The target is a cytoplasmic protein from Pseudomonadota.

Target sequence: MAEDRNQDPQMDAEGLYQEDNFTDRRVGAIRRLSPVRADGSADPGRPVLFIGQAEIMTNMGPVPINFEIEGQTLADAVIGFAPAAQVAIERTVQQIQEMRRQQASQLVVPQGPVPGITGGRGGGKIQMP

Starting binder: SSREKAREAIRLARELAEVDLDDDEAFRRIAREIDDVLEDLARENPGDSIFRRVHRIINLIAKLYEEGMLSERNKDYFLSSMISMLERYLAQ

Backbone model:
């Protein structure tokens, strides 16, 4: 029973989606996630999802953003792209501000560009004594 | 009037687009003027979400500036978005 196979990422056959990518070649892209069964047939019991993808250039380099867009159709997602992107950019800036406050404590393992690692609670704020 | 303030906000946004980001005094002055005009617009028109939306854009620009994340490219993007929304308002 002690196989390293338990450490390998396993794809979730019940969570499969067919992805379609749409871009205007200017502001970004929208991925449409259409649920499918393991045999590739449509799974109408799960909702279609839309993920917006954009990248903004900053003085510190590019900042990638991905965000959910509410809607049932691609047309809905196109309309909702800009306001969802704005919210996502605002959240990203707040997250960077929190990481900078944590790093101001100076005695913690560096938390560089790894967004999933936080040293704290309530949005990742920790100030070292 | 609200329409006159919207035209003023557009003028200021175009002026800010031309400001060198290294000119801190000019940037901060013009950004404060835009914020003041848009705050008045939002307060005078509480049922119209467009003015809250453009007010959020100038606040985002200011936040990016304070964090050292504002580039000429993202400044141009956000100011163009603000101008476009205000121009659509004026076209009504």
């Amino acid at each position: 029973m002690a196989e390293d196979r338990n450490q390998d990422p396993q794809m979730d056959a019940e969570g499969l989606y067919q992805e379609d990518n749409f871009t205007d070649r200017r502001v970004g892209a929208i991925r449409r996630l259409s649920p499918v069964r393991a045999d590739g047939s449509a799974d109408p019991g799960r909702p279609v999802l839309f993920i917006g993808q954009a990248e903004i250039m900053t003085n510190m380099g590019p900042v990638p953003i991905n965000f959910e867009i509410e809607g049932q159709t691609l047309a809905d997602a196109v309309i909702g792209f800009a306001p969802a992107a704005q919210v996502a950019i605002e959240r990203t800036v707040q997250q960077i501000q929190e990481m900078r406050r944590q790093q101001a404590s100076q005695l913690v393992v560096p938390q560089g560009p790894v967004p999933g690692i936080t040293g704290g609670r309530g949005g990742g704020k920790i100030q070292m004594p | 009037s609200s329409r006159e303030k919207a035209r003023e906000a557009i003028r200021l946004a175009r002026e800010l687009a031309e400001v060198d980001l290294d000119d801190d005094e000019a940037f901060r002055r013009i950004a404060r003027e835009i914020d003041d005009v848009l705050e008045d617009l939002a307060r005078e028109n509480p049922g119209d979400s467009i003015f809250r939306r453009v007010h959020r854009i100038i606040n985002l620009i200011a936040k990016l500036y304070e964090e050292g994340m504002l580039s000429e490219r993202n400044k141009d993007y956000f100011l163009s978005s603000m101008i476009s929304m205000l121009e659509r308002y004026l076209a009504q």

Every structure and binding outcome here is a prediction from a modeled interface, not a measurement.

The first mutant, L60A+K63M, ranks lower than the starting design, which remains the reference. The edits shorten a hydrophobic side chain and remove a positive charge on the binder's third helix. Neither design has a reliable placement on the target, so contacts cannot explain the difference.

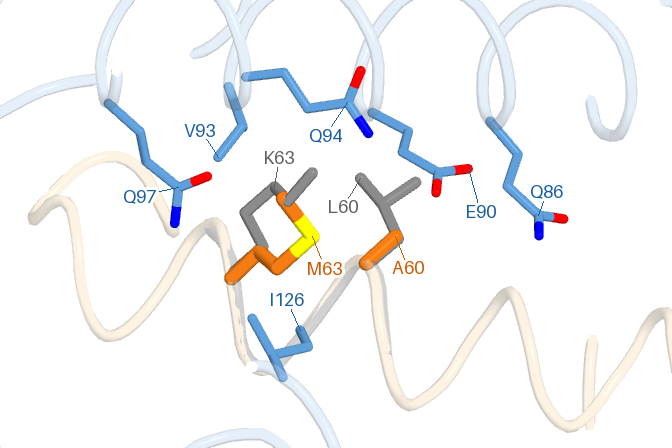
L60A+K63M near target Glu90, Val93 and Gln97, with old side chains overlaid in gray, new ones in orange and target residues in blue. Throughout, dashed lines are the polar contacts of just the one model drawn; the description keeps to bonds found in a majority of the models.

K63R+G68D is predicted to stabilize the complex and becomes the reference. The binder now adopts a defined position, with its loop residue Asp68 hydrogen bonding to target Asn59 through both backbone and side chain. Binder Arg63 only grazes the target's helix. The aspartate offers a polar group that glycine lacks, a plausible source of the gain, though the edits are not separated.

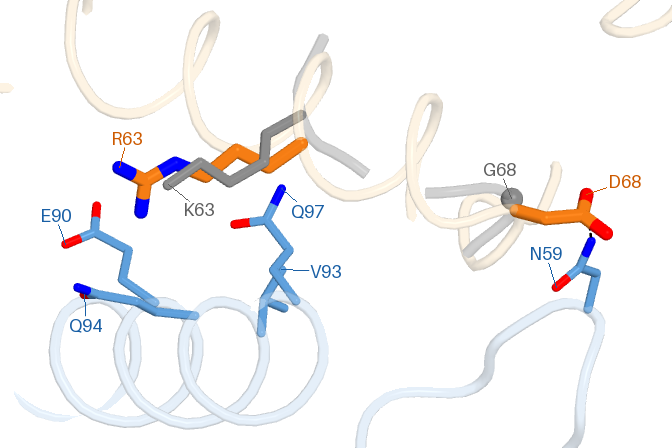
K63R+G68D with target Asn59, Glu90, Val93, Gln94 and Gln97.

With R63F+M69E, affinity is expected to fall sharply. In the reference, binder Met69 rests against target Thr58, Met60 and Ile96; the mutant has no dependable pose. Burying a carboxylate in this largely nonpolar patch is probably costly, although the phenylalanine may also contribute.

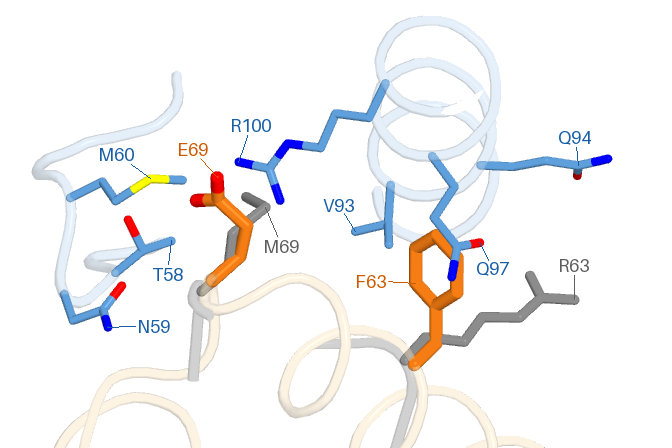
R63F+M69E laid onto the reference pose, near target Thr58, Met60, Val93 and Gln97.

I57L+M69L+S71V ranks higher, and all three edits carry forward. Binder Leu57 packs against target Gln86, which isoleucine hardly reached, and Leu69 keeps the methionine's partners. Binder Val71 trades serine's hydrogen bond to the target Met57 backbone for packing along Met57, Thr58 and Asn59. The pose shifts, adding a backbone hydrogen bond from binder Arg53 to target Gln86 and bringing binder Arg63 against target Val93. Better overall packing seems to outweigh the lost bond.

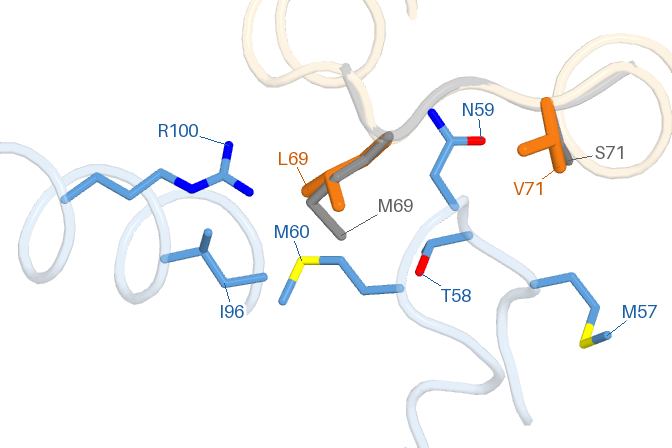
M69L and S71V, with the old binder overlaid, beside target Met57, Thr58, Asn59, Met60 and Ile96.

R28T+R32N+R53Y is predicted to destabilize the complex severely. Binder Arg28 and Arg32 have no lasting target contacts, whereas Arg53 lies against target Ala82 and Pro83 and hydrogen bonds to Gln86. The mutant cannot be placed reliably. Losing Arg53 is the most direct explanation, but the other edits cannot be excluded.

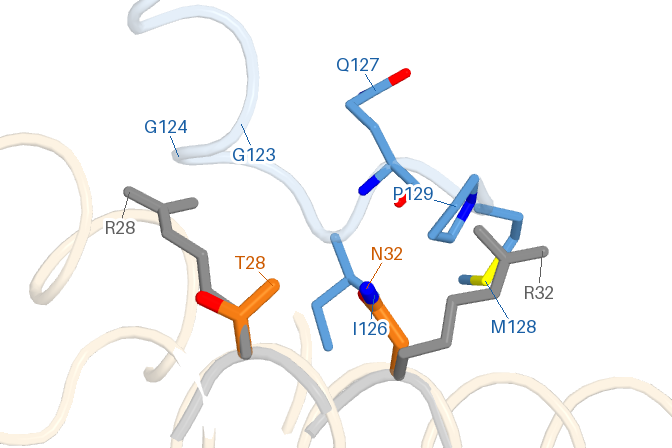
R28T and R32N laid onto the reference pose, near target Gly124, Ile126 and Pro129.

R53V+L60E ranks far lower than the reference. It replaces binder Arg53 with a side chain unable to hydrogen bond, and puts a charge where binder Leu60 meets target Ile89, Glu90 and Val93. No convincing pose remains. A glutamate between hydrophobic residues and beside another acid looks unfavorable, though either edit could be responsible.

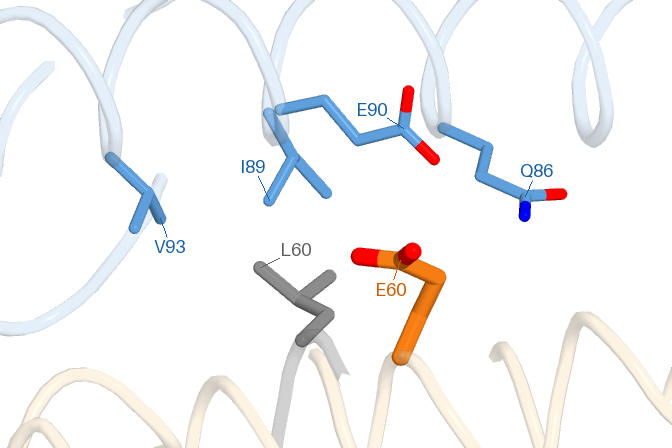
L60E with target Gln86, Ile89, Glu90 and Val93.

The single edit V71Y is expected to reduce affinity greatly. Binder Val71 fits against target Met57, Thr58 and Asn59, but with tyrosine the binder has no well-defined placement. Since serine and valine are both accommodated, the aromatic ring is probably too large.

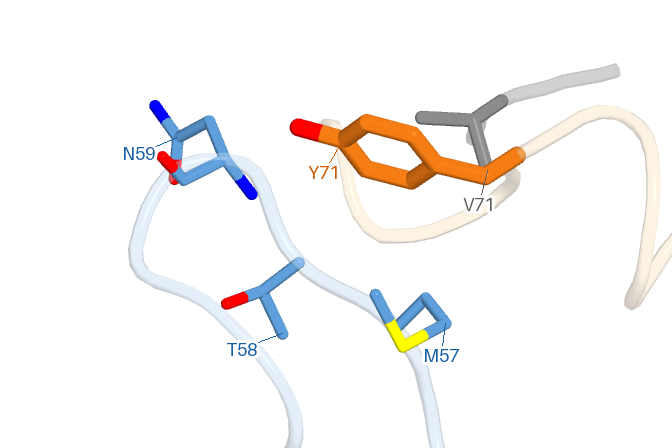
V71Y beside target Met57, Thr58 and Asn59.

E66N+R73E is expected to enhance affinity, making it the new reference. Binder position 66 has no steady partner before or after, and position 73 leans on target Met57 as either arginine or glutamate. The pose shifts, but these contacts do not explain the gain.

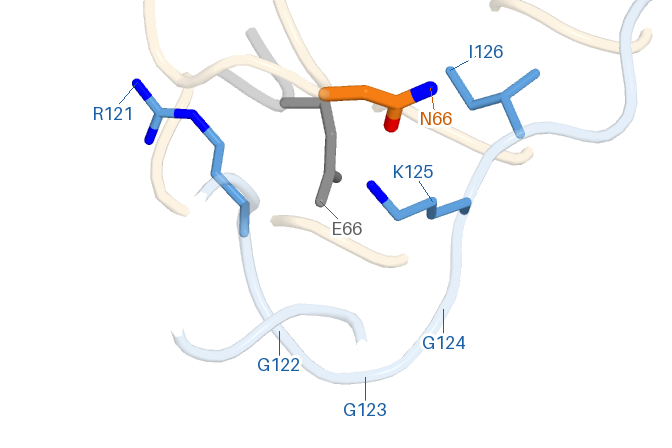
E66N with the target stretch from Arg121 to Ile126.

L64M is predicted to stabilize the complex and is kept. Like the leucine, binder Met64 packs against target Val93, and binder Leu69 now reaches that valine too. The flexible, unbranched methionine may let neighboring hydrophobic side chains settle together more closely.

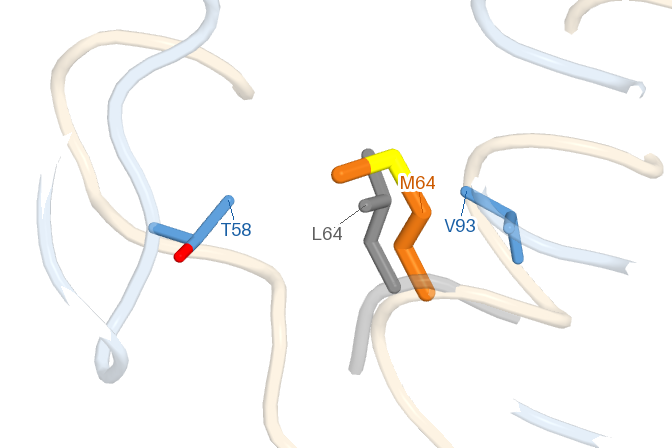
L64M with target Thr58 and Val93.

The mutant N74T ranks higher and takes over as the reference. Binder Thr74 preserves the hydrogen bond to the target Met57 backbone and adds packing against Ile56. Threonine seems suited to this strand because it supplies both a hydroxyl and a methyl group. Binder Phe78 also gains contact with target Ile56, and the backbones of binder Leu69 and Leu70 gain hydrogen bonds to target Asn59, while binder Arg53 loses packing against target Gln86.

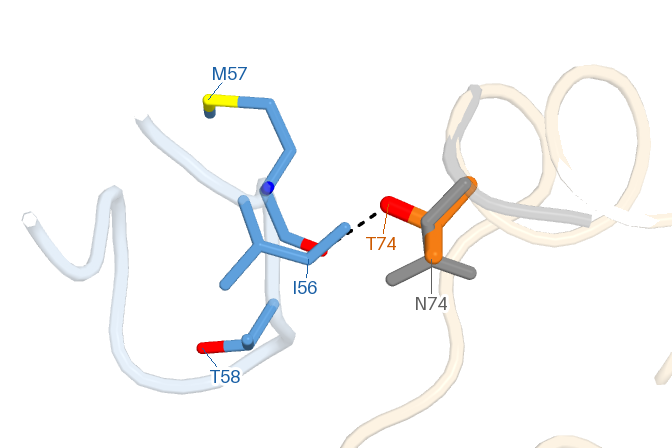
N74T beside target Ile56, Met57 and Thr58.

For A62R+L69V, the prediction is a less stable complex. Binder position 62 makes no steady contact in either form. Binder Val69 keeps the backbone bond to target Asn59 but loses leucine's packing against Thr58, Met60, Val93 and Ile96, and binder Asp68 and Leu70 lose hydrogen bonds to that asparagine. Valine appears too short to fill the patch, although its effect is not isolated.

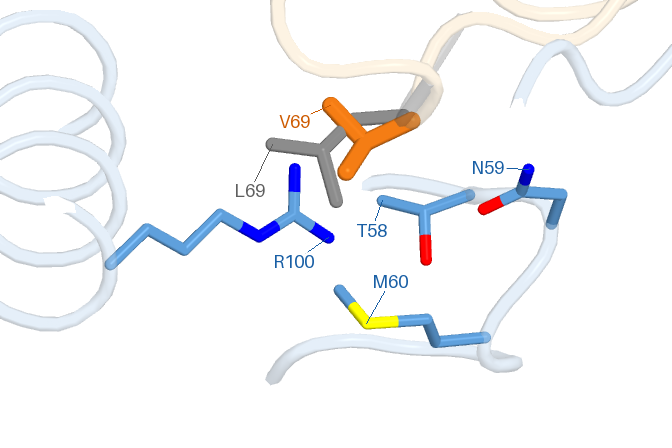
L69V, with the old binder overlaid, near target Thr58, Asn59, Met60 and Arg100.

A62R+E67K is expected to reduce affinity. Binder Glu67 forms a salt bridge with target Arg100 and a hydrogen bond to Gln97. Lysine loses both, keeping only the packing and backbone bond, and the link from binder Leu70 to target Asn59 also goes. Placing like charges together is the likely problem, though binder Arg62, still without a partner, could matter indirectly.

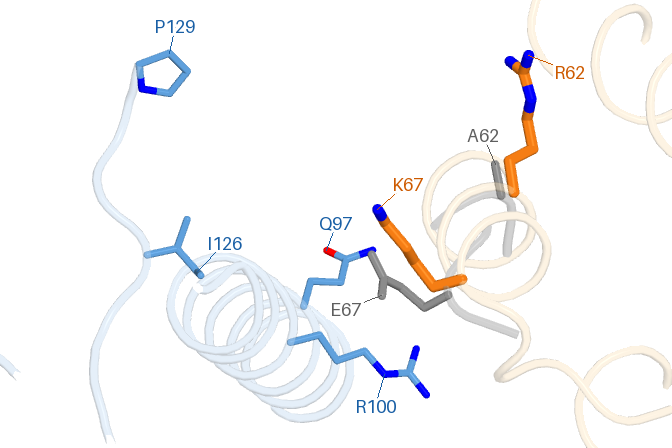
A62R+E67K with target Gln97, Arg100, Ile126 and Pro129.

L57Q+E67K ranks far lower. The same losses recur at binder positions 67 and 70. In addition, binder Gln57 scarcely meets target Gln86, where leucine packed, and binder Arg53 loses a hydrogen bond to it. New contact between binder Met64 and target Ile56 does not compensate. Loosening contacts at both ends of the target helix may account for the size of the drop.

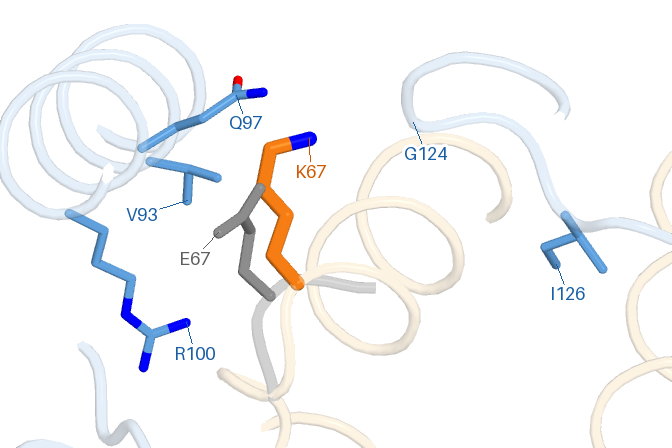
E67K near target Val93, Gln97 and Arg100.

R32A+N59R leaves predicted affinity about the same, so the reference stands. Neither binder position holds a steady target contact before or after. Binder Arg63 gains packing against target Gln97, without evident benefit.

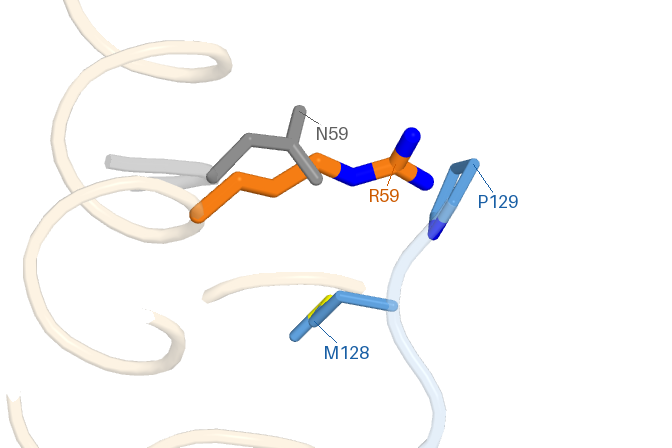
The binder edit N59R with target Met128 and Pro129.

N66R+L69A+E73R is predicted to destabilize the complex greatly. Binder Ala69 gives up leucine's hydrophobic contacts and only brushes the target, while binder Asp68 and Leu70 lose hydrogen bonds to target Asn59. Binder Arg73 hardly reaches target Met57, and binder Arg66 has no partner. As with valine, a small residue at 69 seems to loosen the whole loop, though the accompanying edits may add to the cost.

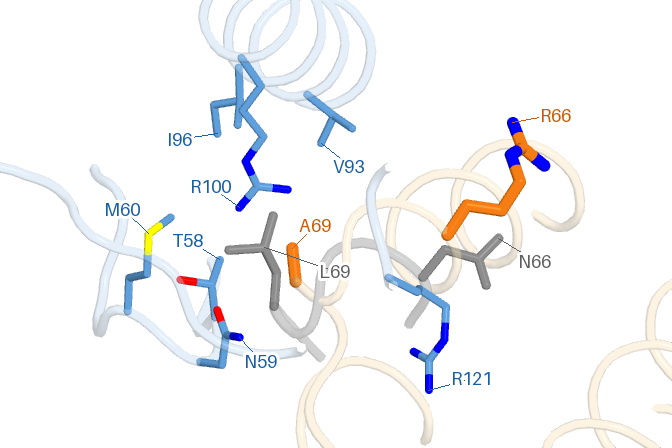
L69A and N66R with target Thr58, Met60, Val93, Ile96 and Arg121.

R32A+D35N+M85I ranks about level with the reference and is not retained. None of the replaced residues has a steady target contact. Binder Asn35 now skims target Pro129, and binder Phe27 and Arg28 pick up target Ile126 and Gly124, respectively. This glycine-rich tail is probably flexible, which may be why touching it adds little.

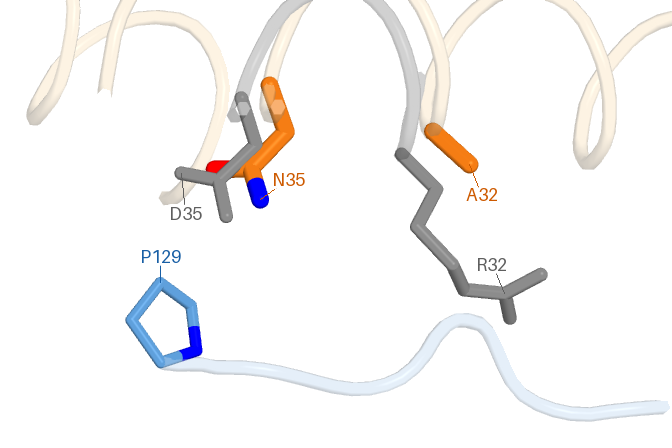
D35N and R32A with target Pro129.

Little change in affinity is expected from R32A+L38A+N59R, and the reference stays. All three binder positions lack persistent target contacts in both designs. Binder Arg63 again settles against target Gln97, showing that an added contact need not improve the ranking.

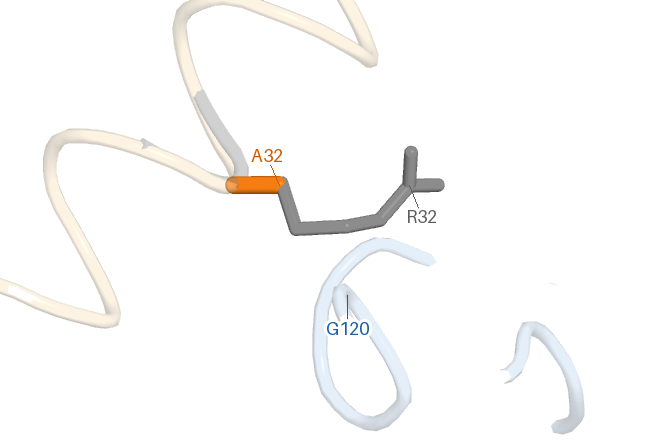
R32A, with the old binder overlaid, and target Gly120.

F78L+S81N leaves the predicted stability essentially unchanged and is not adopted. Binder Phe78 packs against target Ile56 and Ile89, whereas leucine only just reaches Ile89. Binder Thr74 also loses its packing against target Ile56, and binder position 81 stays out of contact. These losses cost surprisingly little, and the contacts do not say why.

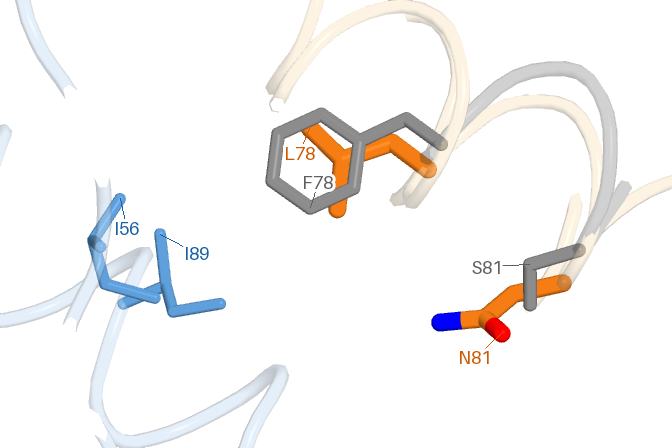
F78L+S81N with target Ile56 and Ile89.

R32N+L70K is expected to reduce affinity sharply. Binder Leu70 contacts target Asn59 only through its backbone, and binder Arg32 has no steady partner, yet the mutant lacks a reliable pose. Lysine might disturb the loop's shape. However, although alanine is tolerated at 32, both mutants carrying asparagine there rank far lower, so the cause is unresolved.

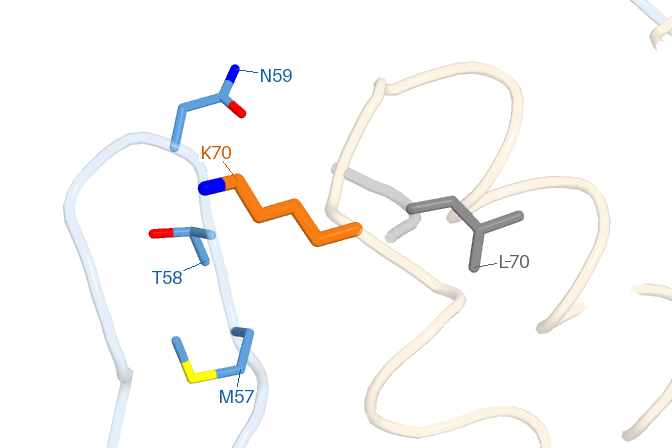
L70K beside target Met57, Thr58 and Asn59.

The best design overall is the reference established by N74T, carrying I57L+K63R+L64M+E66N+G68D+M69L+S71V+R73E+N74T. It ranks far higher than the start and has a confidently predicted interface.

Final binder: SSREKAREAIRLARELAEVDLDDDEAFRRIAREIDDVLEDLARENPGDSIFRRVHRLINLIARMYNEDLLVEETKDYFLSSMISMLERYLAQ

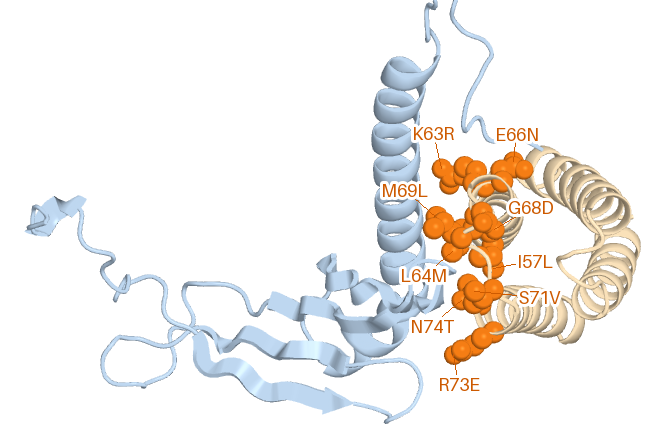
The final complex, with the target in pale blue, the binder in pale orange and side chains that differ from the start as orange spheres.

The predictions favor a binder that engages both the target's helix and its Ile56 to Met60 segment. Along the helix, they favor hydrophobic side chains in the middle: binder Leu57 against target Gln86, and binder Leu60 and Met64 around target Val93. Polar contacts complete this face, with binder Arg53 hydrogen bonding to target Gln86, and binder Arg56 and Glu67 forming salt bridges with target Glu90 and Arg100, respectively.

Between helix and segment, binder position 69 does best with a hydrophobic side chain as long as leucine, reaching target Thr58, Met60, Val93 and Ile96. Around it, binder Asp68 and the loop backbone hydrogen bond to target Asn59. Compact, branched residues suit the target's strand: valine at binder position 71 for packing, and threonine at 74 for packing plus a hydrogen bond.

The predictions disfavor a bulky ring at binder position 71. On the less certain evidence of combined edits, they also argue against small or acidic residues at 69, an acid at 60, glutamine at 57, lysine at 67 or 70, asparagine at 32, and replacing Arg53. Extra contacts with the target's tail bring no predicted gain.